# Substitutions in a minibinder directed against the toxin RelE

The target was the addiction module toxin RelE from the Patescibacteria group.

Target sequence: MQYVFKGNSVKEFSKLHKKAQSQIKQKLDFYMSAQSPLDFAEHLTDFELGEYRFRIGDYRVAFDVENNTVKILKVGHRKDVYK

Starting binder sequence: QEPEYTADMLSAVLNLLSTFGNGTVDKAALTEENKAIFKRMSREDLERLLEILKDEVEINIDVEKVIEALQ

This is the structural model for those sequences.
Amino acid sequence: MQYVFKGNSVKEFSKLHKKAQSQIKQKLDFYMSAQSPLDFAEHLTDFELGEYRFRIGDYRVAFDVENNTVKILKVGHRKDVYK
Amino acid sequence: QEPEYTADMLSAVLNLLSTFGNGTVDKAALTEENKAIFKRMSREDLERLLEILKDEVEINIDVEKVIEALQ
Repeated sequence: MQYVFKGNSVKEFSKLHKKAQSQIKQKLDFYMSAQSPLDFAEHLTDFELGEYRFRIGDYRVAFDVENNTVKILKVGHRKDVYK
Repeated sequence: QEPEYTADMLSAVLNLLSTFGNGTVDKAALTEENKAIFKRMSREDLERLLEILKDEVEINIDVEKVIEALQ
């Protein structure tokens, strides 16, 4: 399974410290290599941030799935998840 | 329609922007991996990403000149 950044997530990911970017990238790469990547995700019920969310340390990565691809919509620290 | 970027594309452009001292590309600071990433990107995708990220790092650059230097 593959993943891409779109929308506000582009700037949000880019604002993070390099260490946080690397941590998030490593975890996303690991999830995408798994047999069922969505087993690591929470299913979101209110759809304000997206259909699913990964929790990666103190960071939250919200996304939709389209054409068997994770489309990242929001990236933020758990304190900033509503931006 | 809306552009989509890989983590490698974002990292490559951020690395490029971090090497600017006077608004010009320092080609000697680019890795071969990042050069290959820039060559694989469409001009439109690279232009949009540079426009988005230059404001984030507060660098005033001529995006068209940067793209010409990379491709």

All structures and binding outcomes described here were computed rather than measured.

Step 1. The binder substitutions Leu10Phe and Glu56Trp made the design far less likely to bind, by the model. In the parent, meaning the best design so far, Leu10 of helix 1 lay against target Phe5 and Phe13, while Glu56 of helix 3 met target Lys15. The variant could not be placed reliably on RelE. Either aromatic ring may have been too bulky, and the starting design remained the parent.

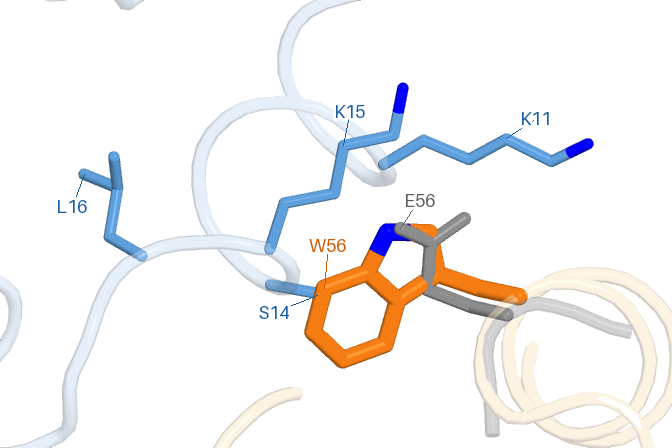
Glu56Trp overlaid on the parent's pose, with the old side chain gray, the new one orange, and target Lys11, Ser14, Lys15 and Leu16 blue. Only one of the repeated predictions is pictured each time, with dashes for its possible hydrogen bonds; only those that persist from model to model count as bonds in the text.

Step 2. With Leu49Tyr and Ile52Tyr, both in helix 3, the design greatly underperformed the parent in silico. Leu49 had only grazed target Val10, and Ile52 had rested on target Lys11. No dependable binding mode emerged, possibly because two large phenolic rings could not fit where the aliphatic side chains had been.

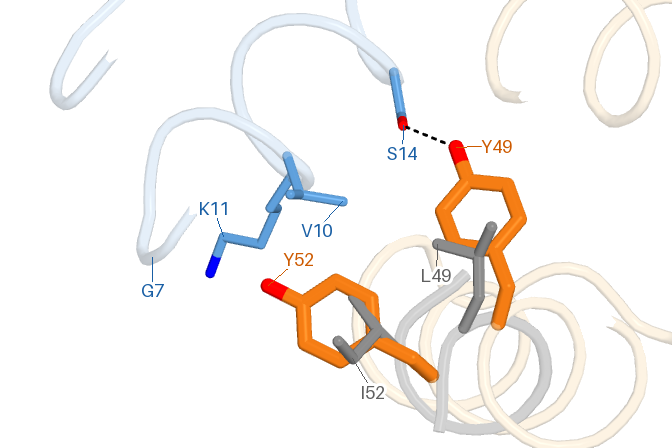
Ile52Tyr and Leu49Tyr with target Gly7, Val10, Lys11 and Ser14.

Step 3. Pairing Pro3Ile with Glu56Trp was expected to reduce affinity sharply. In the binder's N-terminal loop, Ile3 brushed target Phe5 and Lys6 just as proline had. Trp56 kept the contact with target Lys15 and also reached Ser14, so no lost contact explained the result. Removing a negative charge beside a lysine may have contributed.

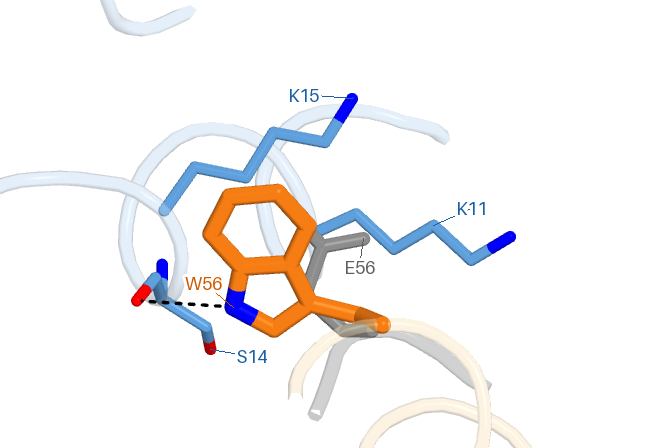
Glu56Trp beside target Lys11, Ser14 and Lys15.

Step 4. Glu2Arg, Glu4Ala and Leu53Tyr gave a variant that the model judged much less likely to bind and could not position with confidence. Glu2 had touched target Lys6 and hydrogen-bonded to the Gly7 backbone. Glu4 had lain against target Val4 and formed salt bridges with Lys6 and Lys71, whereas Leu53 scarcely reached target Val10 and Ser14. Losing two acids and adding an arginine probably suited this basic patch poorly.

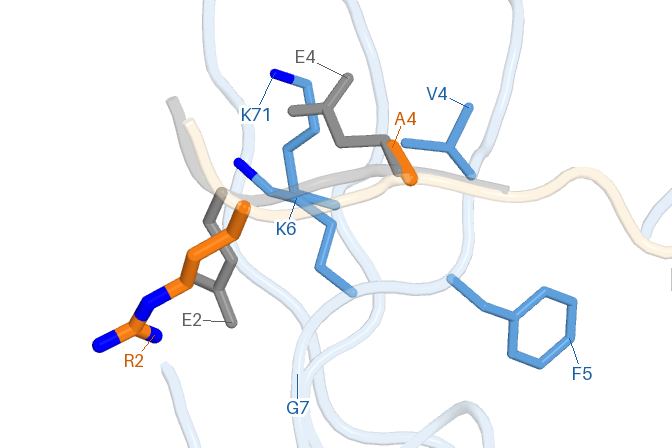
Glu4Ala and Glu2Arg with target Val4, Phe5, Lys6, Gly7 and Lys71.

Step 5. The combination of Tyr5Gly and Leu49Lys underperformed severely in silico, yielding no reliable complex. Binder Tyr5 had made a backbone-to-backbone hydrogen bond with Phe5 in a target strand and had contacted target Val10. Glycine can make the same bond, but it may have loosened the loop, while Lys49 would have brought a charge near the nonpolar Val10.

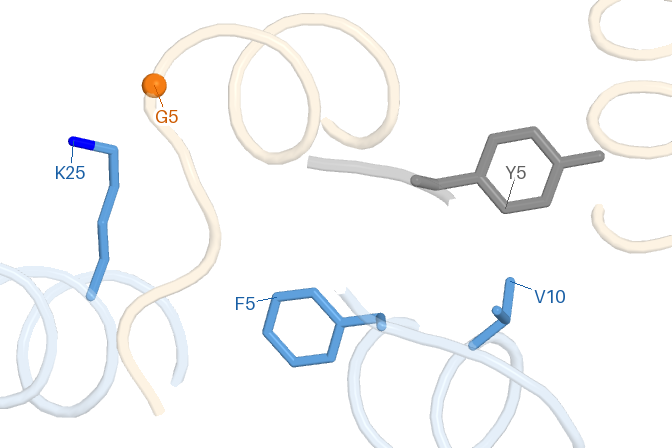
Tyr5Gly superimposed on the parent's pose, with target Phe5, Val10 and Lys25.

Step 6. Glu4Asn, Tyr5Ser and Ala7Met together were expected to reduce affinity greatly. The bound arrangement became uncertain, so only the parent's contacts offered clues. Asparagine could not reproduce the salt bridges of Glu4, serine offered little surface to target Val10, and methionine may have crowded the place where Ala7, in helix 1, met target Tyr3 and Lys25.

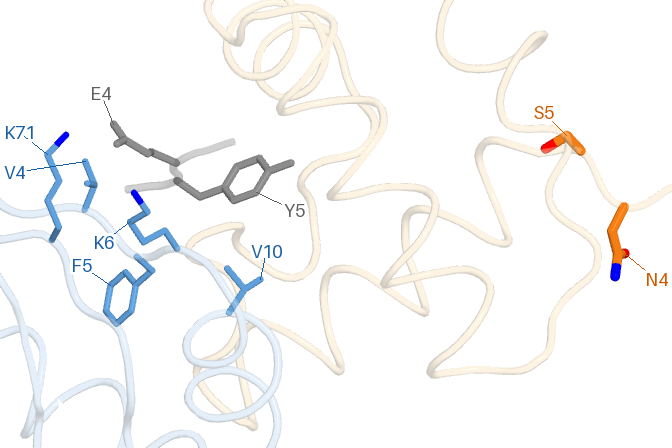
Glu4Asn and Tyr5Ser laid onto the parent's pose, with target Val4, Phe5, Lys6, Val10 and Lys71.

Step 7. After Asp8Lys and Leu10Met, the design was less likely to bind, by the model. Lys8 gave up the marginal contact of Asp8 with target Lys25, perhaps through charge repulsion. Met10 retained target Phe5 and Phe13 and added Val10. Elsewhere, binder Leu14 reached target Phe13 and binder Glu58 formed a salt bridge with target Lys11, but binder Ala7, Ile52 and Glu56 parted from target Lys25, Lys11 and Lys15, respectively. The gains apparently did not offset the losses.

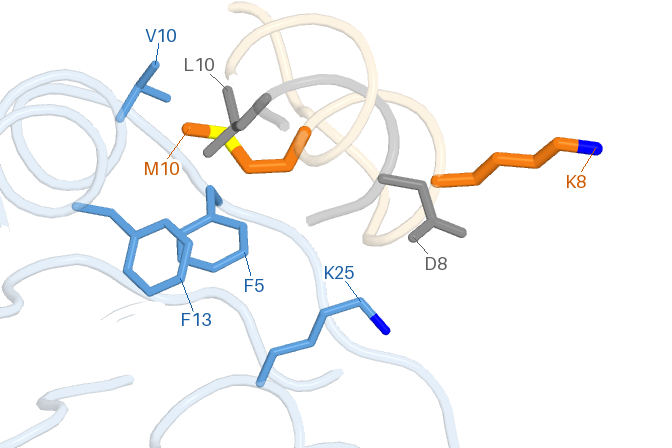
Leu10Met and Asp8Lys with target Phe5, Val10, Phe13 and Lys25.

Step 8. A variant carrying Glu2Asp, Tyr5His and Leu53Phe underperformed the parent by a wide margin in silico. It had no trustworthy placement on the target. The shorter Asp2 might have missed the backbone of target Gly7, His5 might have covered target Val10 less well, or Phe53 might have disturbed the packing of helix 3.

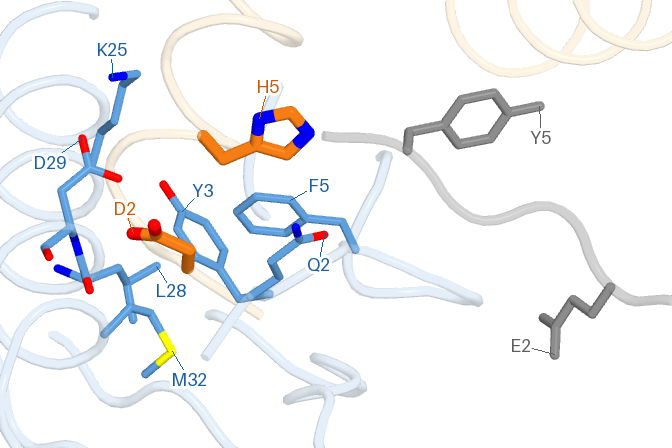
Tyr5His and Glu2Asp overlaid on the parent's pose, with target residues including Tyr3, Phe5, Lys25 and Asp29.

Step 9. Tyr5Met with Glu56Asp left the design far less likely to bind, according to the model, which found no convincing complex. A flexible methionine may have been a poor replacement for the ring beside target Val10, and aspartate had less reach toward target Lys15. The two effects could not be separated.

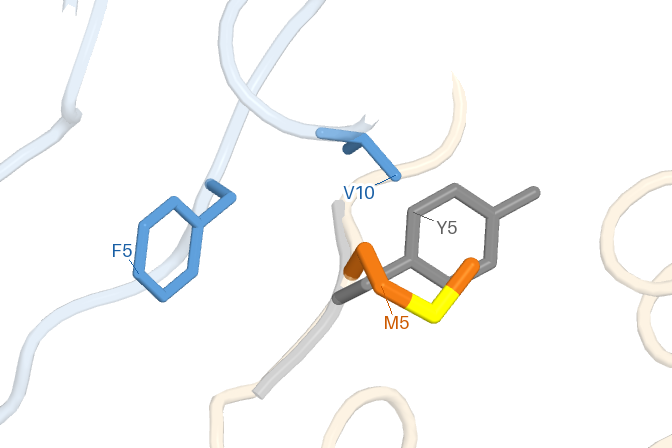
Tyr5Met with target Phe5 and Val10.

Step 10. For Ala7Leu, Leu10Arg and Leu53Thr, the expected result was a large reduction in affinity. The new contacts could not be assigned with confidence. Arginine would have put a charge against target Phe5 and Phe13, a plausible penalty on a surface already rich in lysine, and Leu7 may have been too large beside target Tyr3 and Lys25.

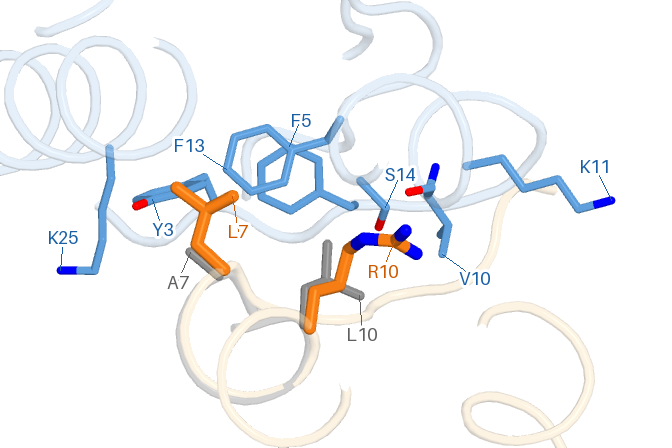
Ala7Leu and Leu10Arg on the parent's pose, with target residues including Tyr3, Phe5, Phe13 and Lys25.

Step 11. Pro3Ser, Thr6Asn and Leu49Val greatly underperformed in silico, and the binding geometry was unresolved. All three original residues had touched the target only lightly: Pro3 at Phe5 and Lys6, Thr6 at Val4 and Phe5, and Leu49 at Val10. Such slight contacts did not explain so large an effect, which may have arisen in the binder's own conformation.

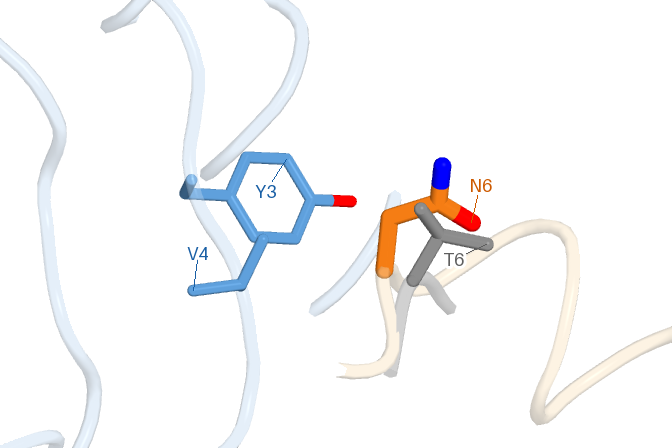
Thr6Asn with target Tyr3 and Val4.

Step 12. Ser11Ile, Asn34Asp and Val57Leu outperformed the parent in silico, and all three were carried forward. Ser11 had made no lasting contact, whereas Ile11 extended from helix 1 to target Phe13, Gln21 and Lys25. Positions 34 and 57 did not engage the target before or after. Binder Thr6 gained packing with target Tyr3 and binder Ala7 a backbone hydrogen bond to it, while Glu4 lost its packing against target Lys6. Added nonpolar surface at position 11 was a likely explanation, although that substitution was not tested alone.

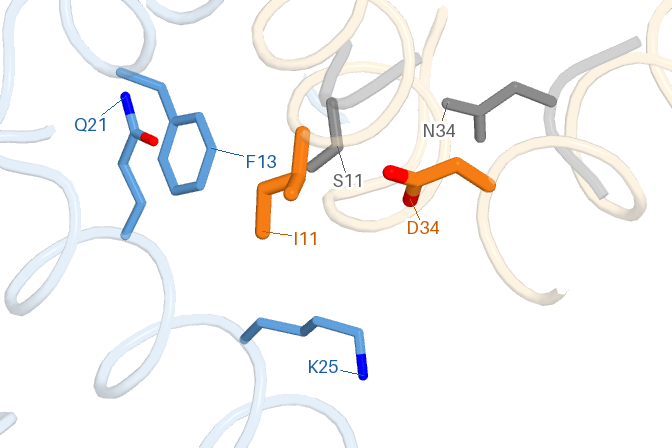
Ser11Ile and Asn34Asp with target Phe13, Gln21 and Lys25.

Step 13. Introduced into the new parent, Pro3Trp and Glu56Asp were expected to reduce affinity. Despite its size, Trp3 still only skimmed target Phe5 and Lys6. In this parent, Glu56 lay against target Lys11 and Lys15 and formed a salt bridge with the latter. Asp56 kept only the Lys11 contact, suggesting that length mattered as well as charge. Binder Glu2 also lost its hydrogen bond to target Gly7.

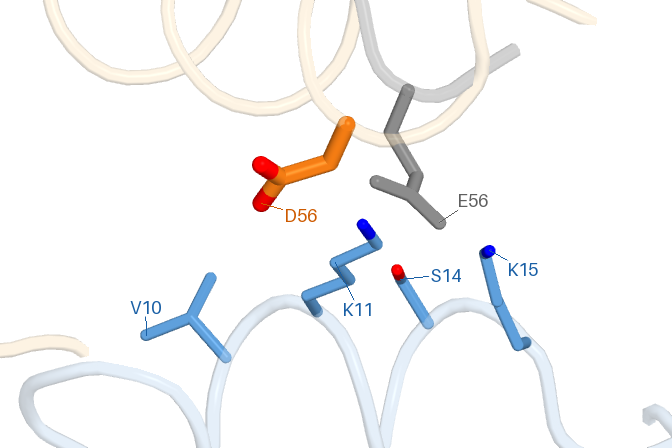
Glu56Asp with target Val10, Lys11, Ser14 and Lys15.

Step 14. Glu2Asp, Ile11Val and Glu56Leu made binding much less likely, by the model. Asp2 no longer hydrogen-bonded to target Gly7, and the smaller Val11 held target Phe13 but not Gln21 or Lys25. Leu56 still lay against target Lys11 and Lys15 but could form no salt bridge, and binder Thr6 lost its packing with target Tyr3. These scattered losses probably added up.

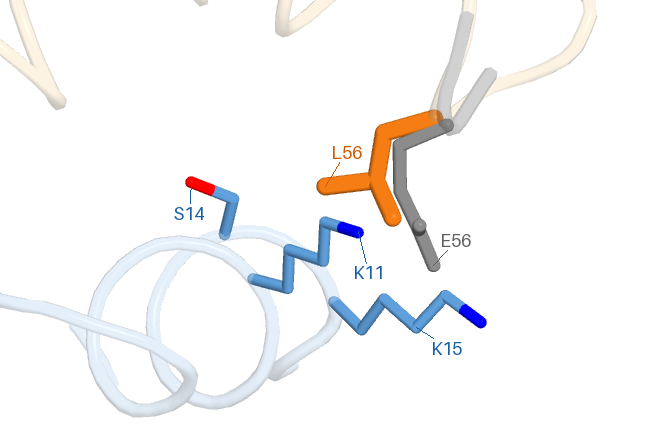
Glu56Leu beside target Lys11, Ser14 and Lys15.

Step 15. The design bearing Leu14Gln and Glu56Lys underperformed in silico. Gln14 exchanged packing with target Ser14 for a hydrogen bond to target Gln21. Lys56 touched target Ser14 and Lys15 and hydrogen-bonded to the Ser14 backbone, but the salt bridge was gone. Binder Ala7, Leu10 and Asn15 gained contacts with target Phe13, Val10 and Lys18, respectively, while Thr6 lost its packing with target Tyr3. Reversing a charge among lysines, or losing the leucine, may have outweighed the additions.

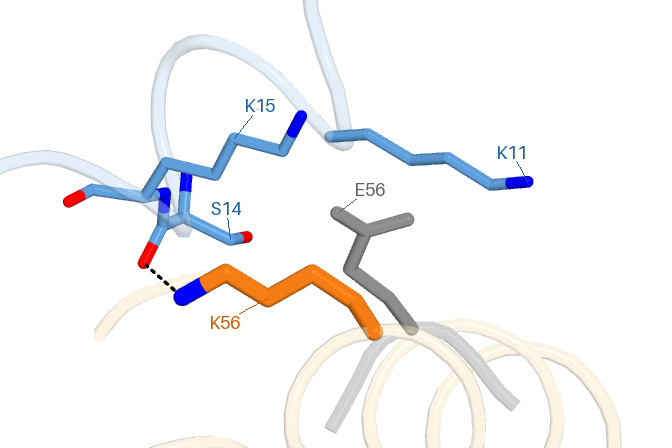
Glu56Lys with target Lys11, Ser14 and Lys15.

Step 16. Phe20Val and Leu30Ile, both in binder loops, were expected to enhance affinity and became part of the parent. Neither position had a persistent contact with RelE before or after, so the contacts did not explain the gain. An indirect effect on the binder's fold was possible.

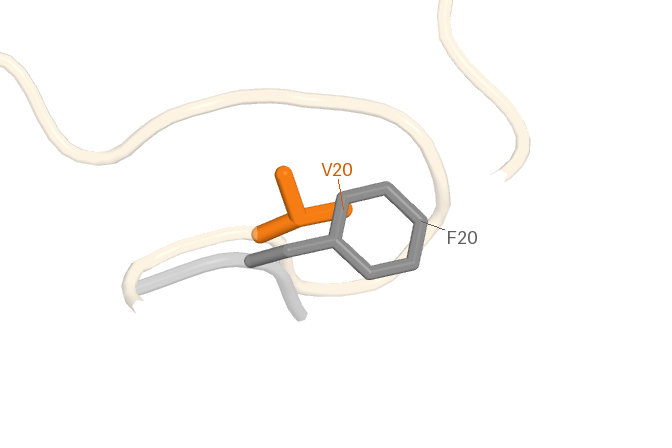
Phe20Val, with no target residue near enough to be drawn.

Step 17. With Glu2Lys and Ile52Thr, the model rated the design far less likely to bind. Lys2 lost the hydrogen bond to the backbone of target Gly7, and Thr52 no longer rested on target Lys11. Binder Ala7 gained a contact with target Phe5, but the parent's salt bridge between binder Asp8 and target Lys25 disappeared. Repulsion near target Lys6 and reduced nonpolar surface on helix 3 were both plausible causes.

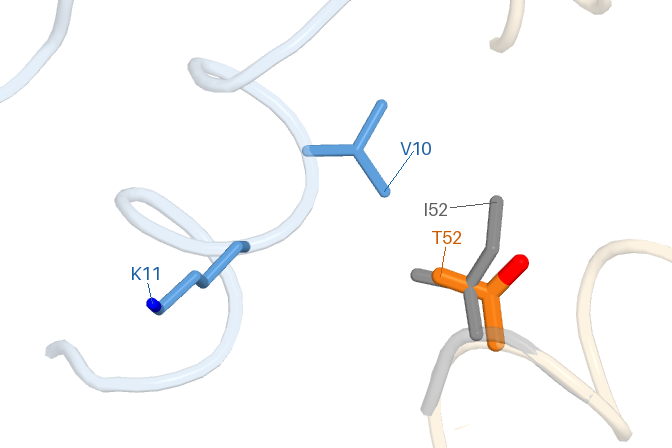
Ile52Thr with target Val10 and Lys11.

Step 18. Pro3Asp combined with Met9Gln outperformed the parent in silico, and both were kept. Asp3 lightly touched target Gly7 and Val10 in addition to Phe5 and Lys6, while position 9 remained without a stable contact. Binder Glu2 lost its hydrogen bond to target Gly7, so that bond appeared dispensable. The contacts gave no clear reason for the gain, though extra negative charge near target Lys6 may have helped.

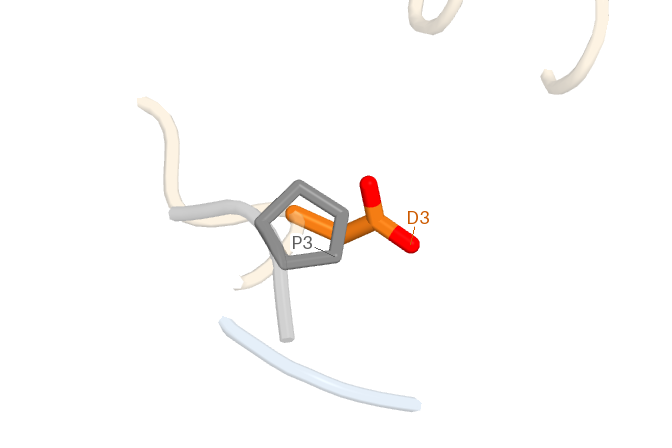
Pro3Asp, with no target residue close enough to be shown.

The best design was that of step 18, which carried Pro3Asp, Met9Gln, Ser11Ile, Phe20Val, Leu30Ile, Asn34Asp and Val57Leu. By the model, it was far more likely to bind than the starting design, and its interface was predicted with confidence.

Final binder sequence: QEDEYTADQLIAVLNLLSTVGNGTVDKAAITEEDKAIFKRMSREDLERLLEILKDELEINIDVEKVIEALQ

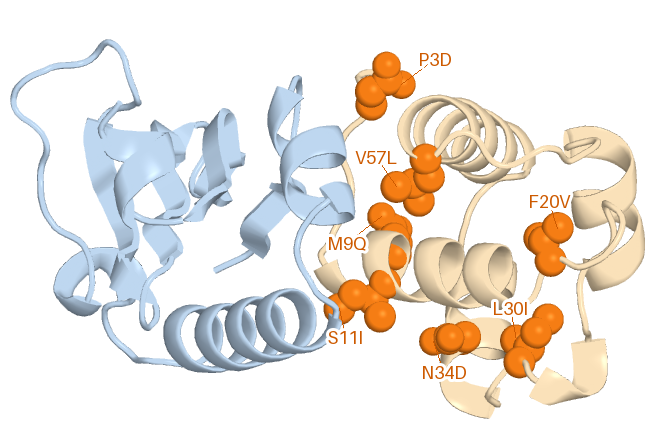
The whole final complex, with the target pale blue, the binder pale orange, and side chains that differ from the start as orange spheres.

Overall, the predictions favored a binder with a nonpolar center and acidic residues facing the surrounding lysines of RelE. On helix 1, this meant a small Ala7 against target Tyr3 and Lys25, with aliphatic side chains beyond it: Leu10 on target Phe5 and Phe13, Ile11 across target Phe13, Gln21 and Lys25, and Leu14 at target Ser14. Binder Tyr5 paired with the backbone of target Phe5 and covered Val10, while Ile52 rested on target Lys11. Salt bridges joined binder Glu4 to target Lys6 and Lys71, Asp8 to target Lys25 (despite the nearby target Asp29), and Glu56 to target Lys15.

The predictions disfavored positive charge at binder positions 2, 8, 10 and 56, larger residues at 7, a smaller one at 11, and every replacement tried for Glu4, Tyr5, Leu10, Leu49, Ile52, Leu53 and Glu56. Added aromatic bulk never accompanied an improvement. Because substitutions were always made in groups, the preference at any single position remained an inference.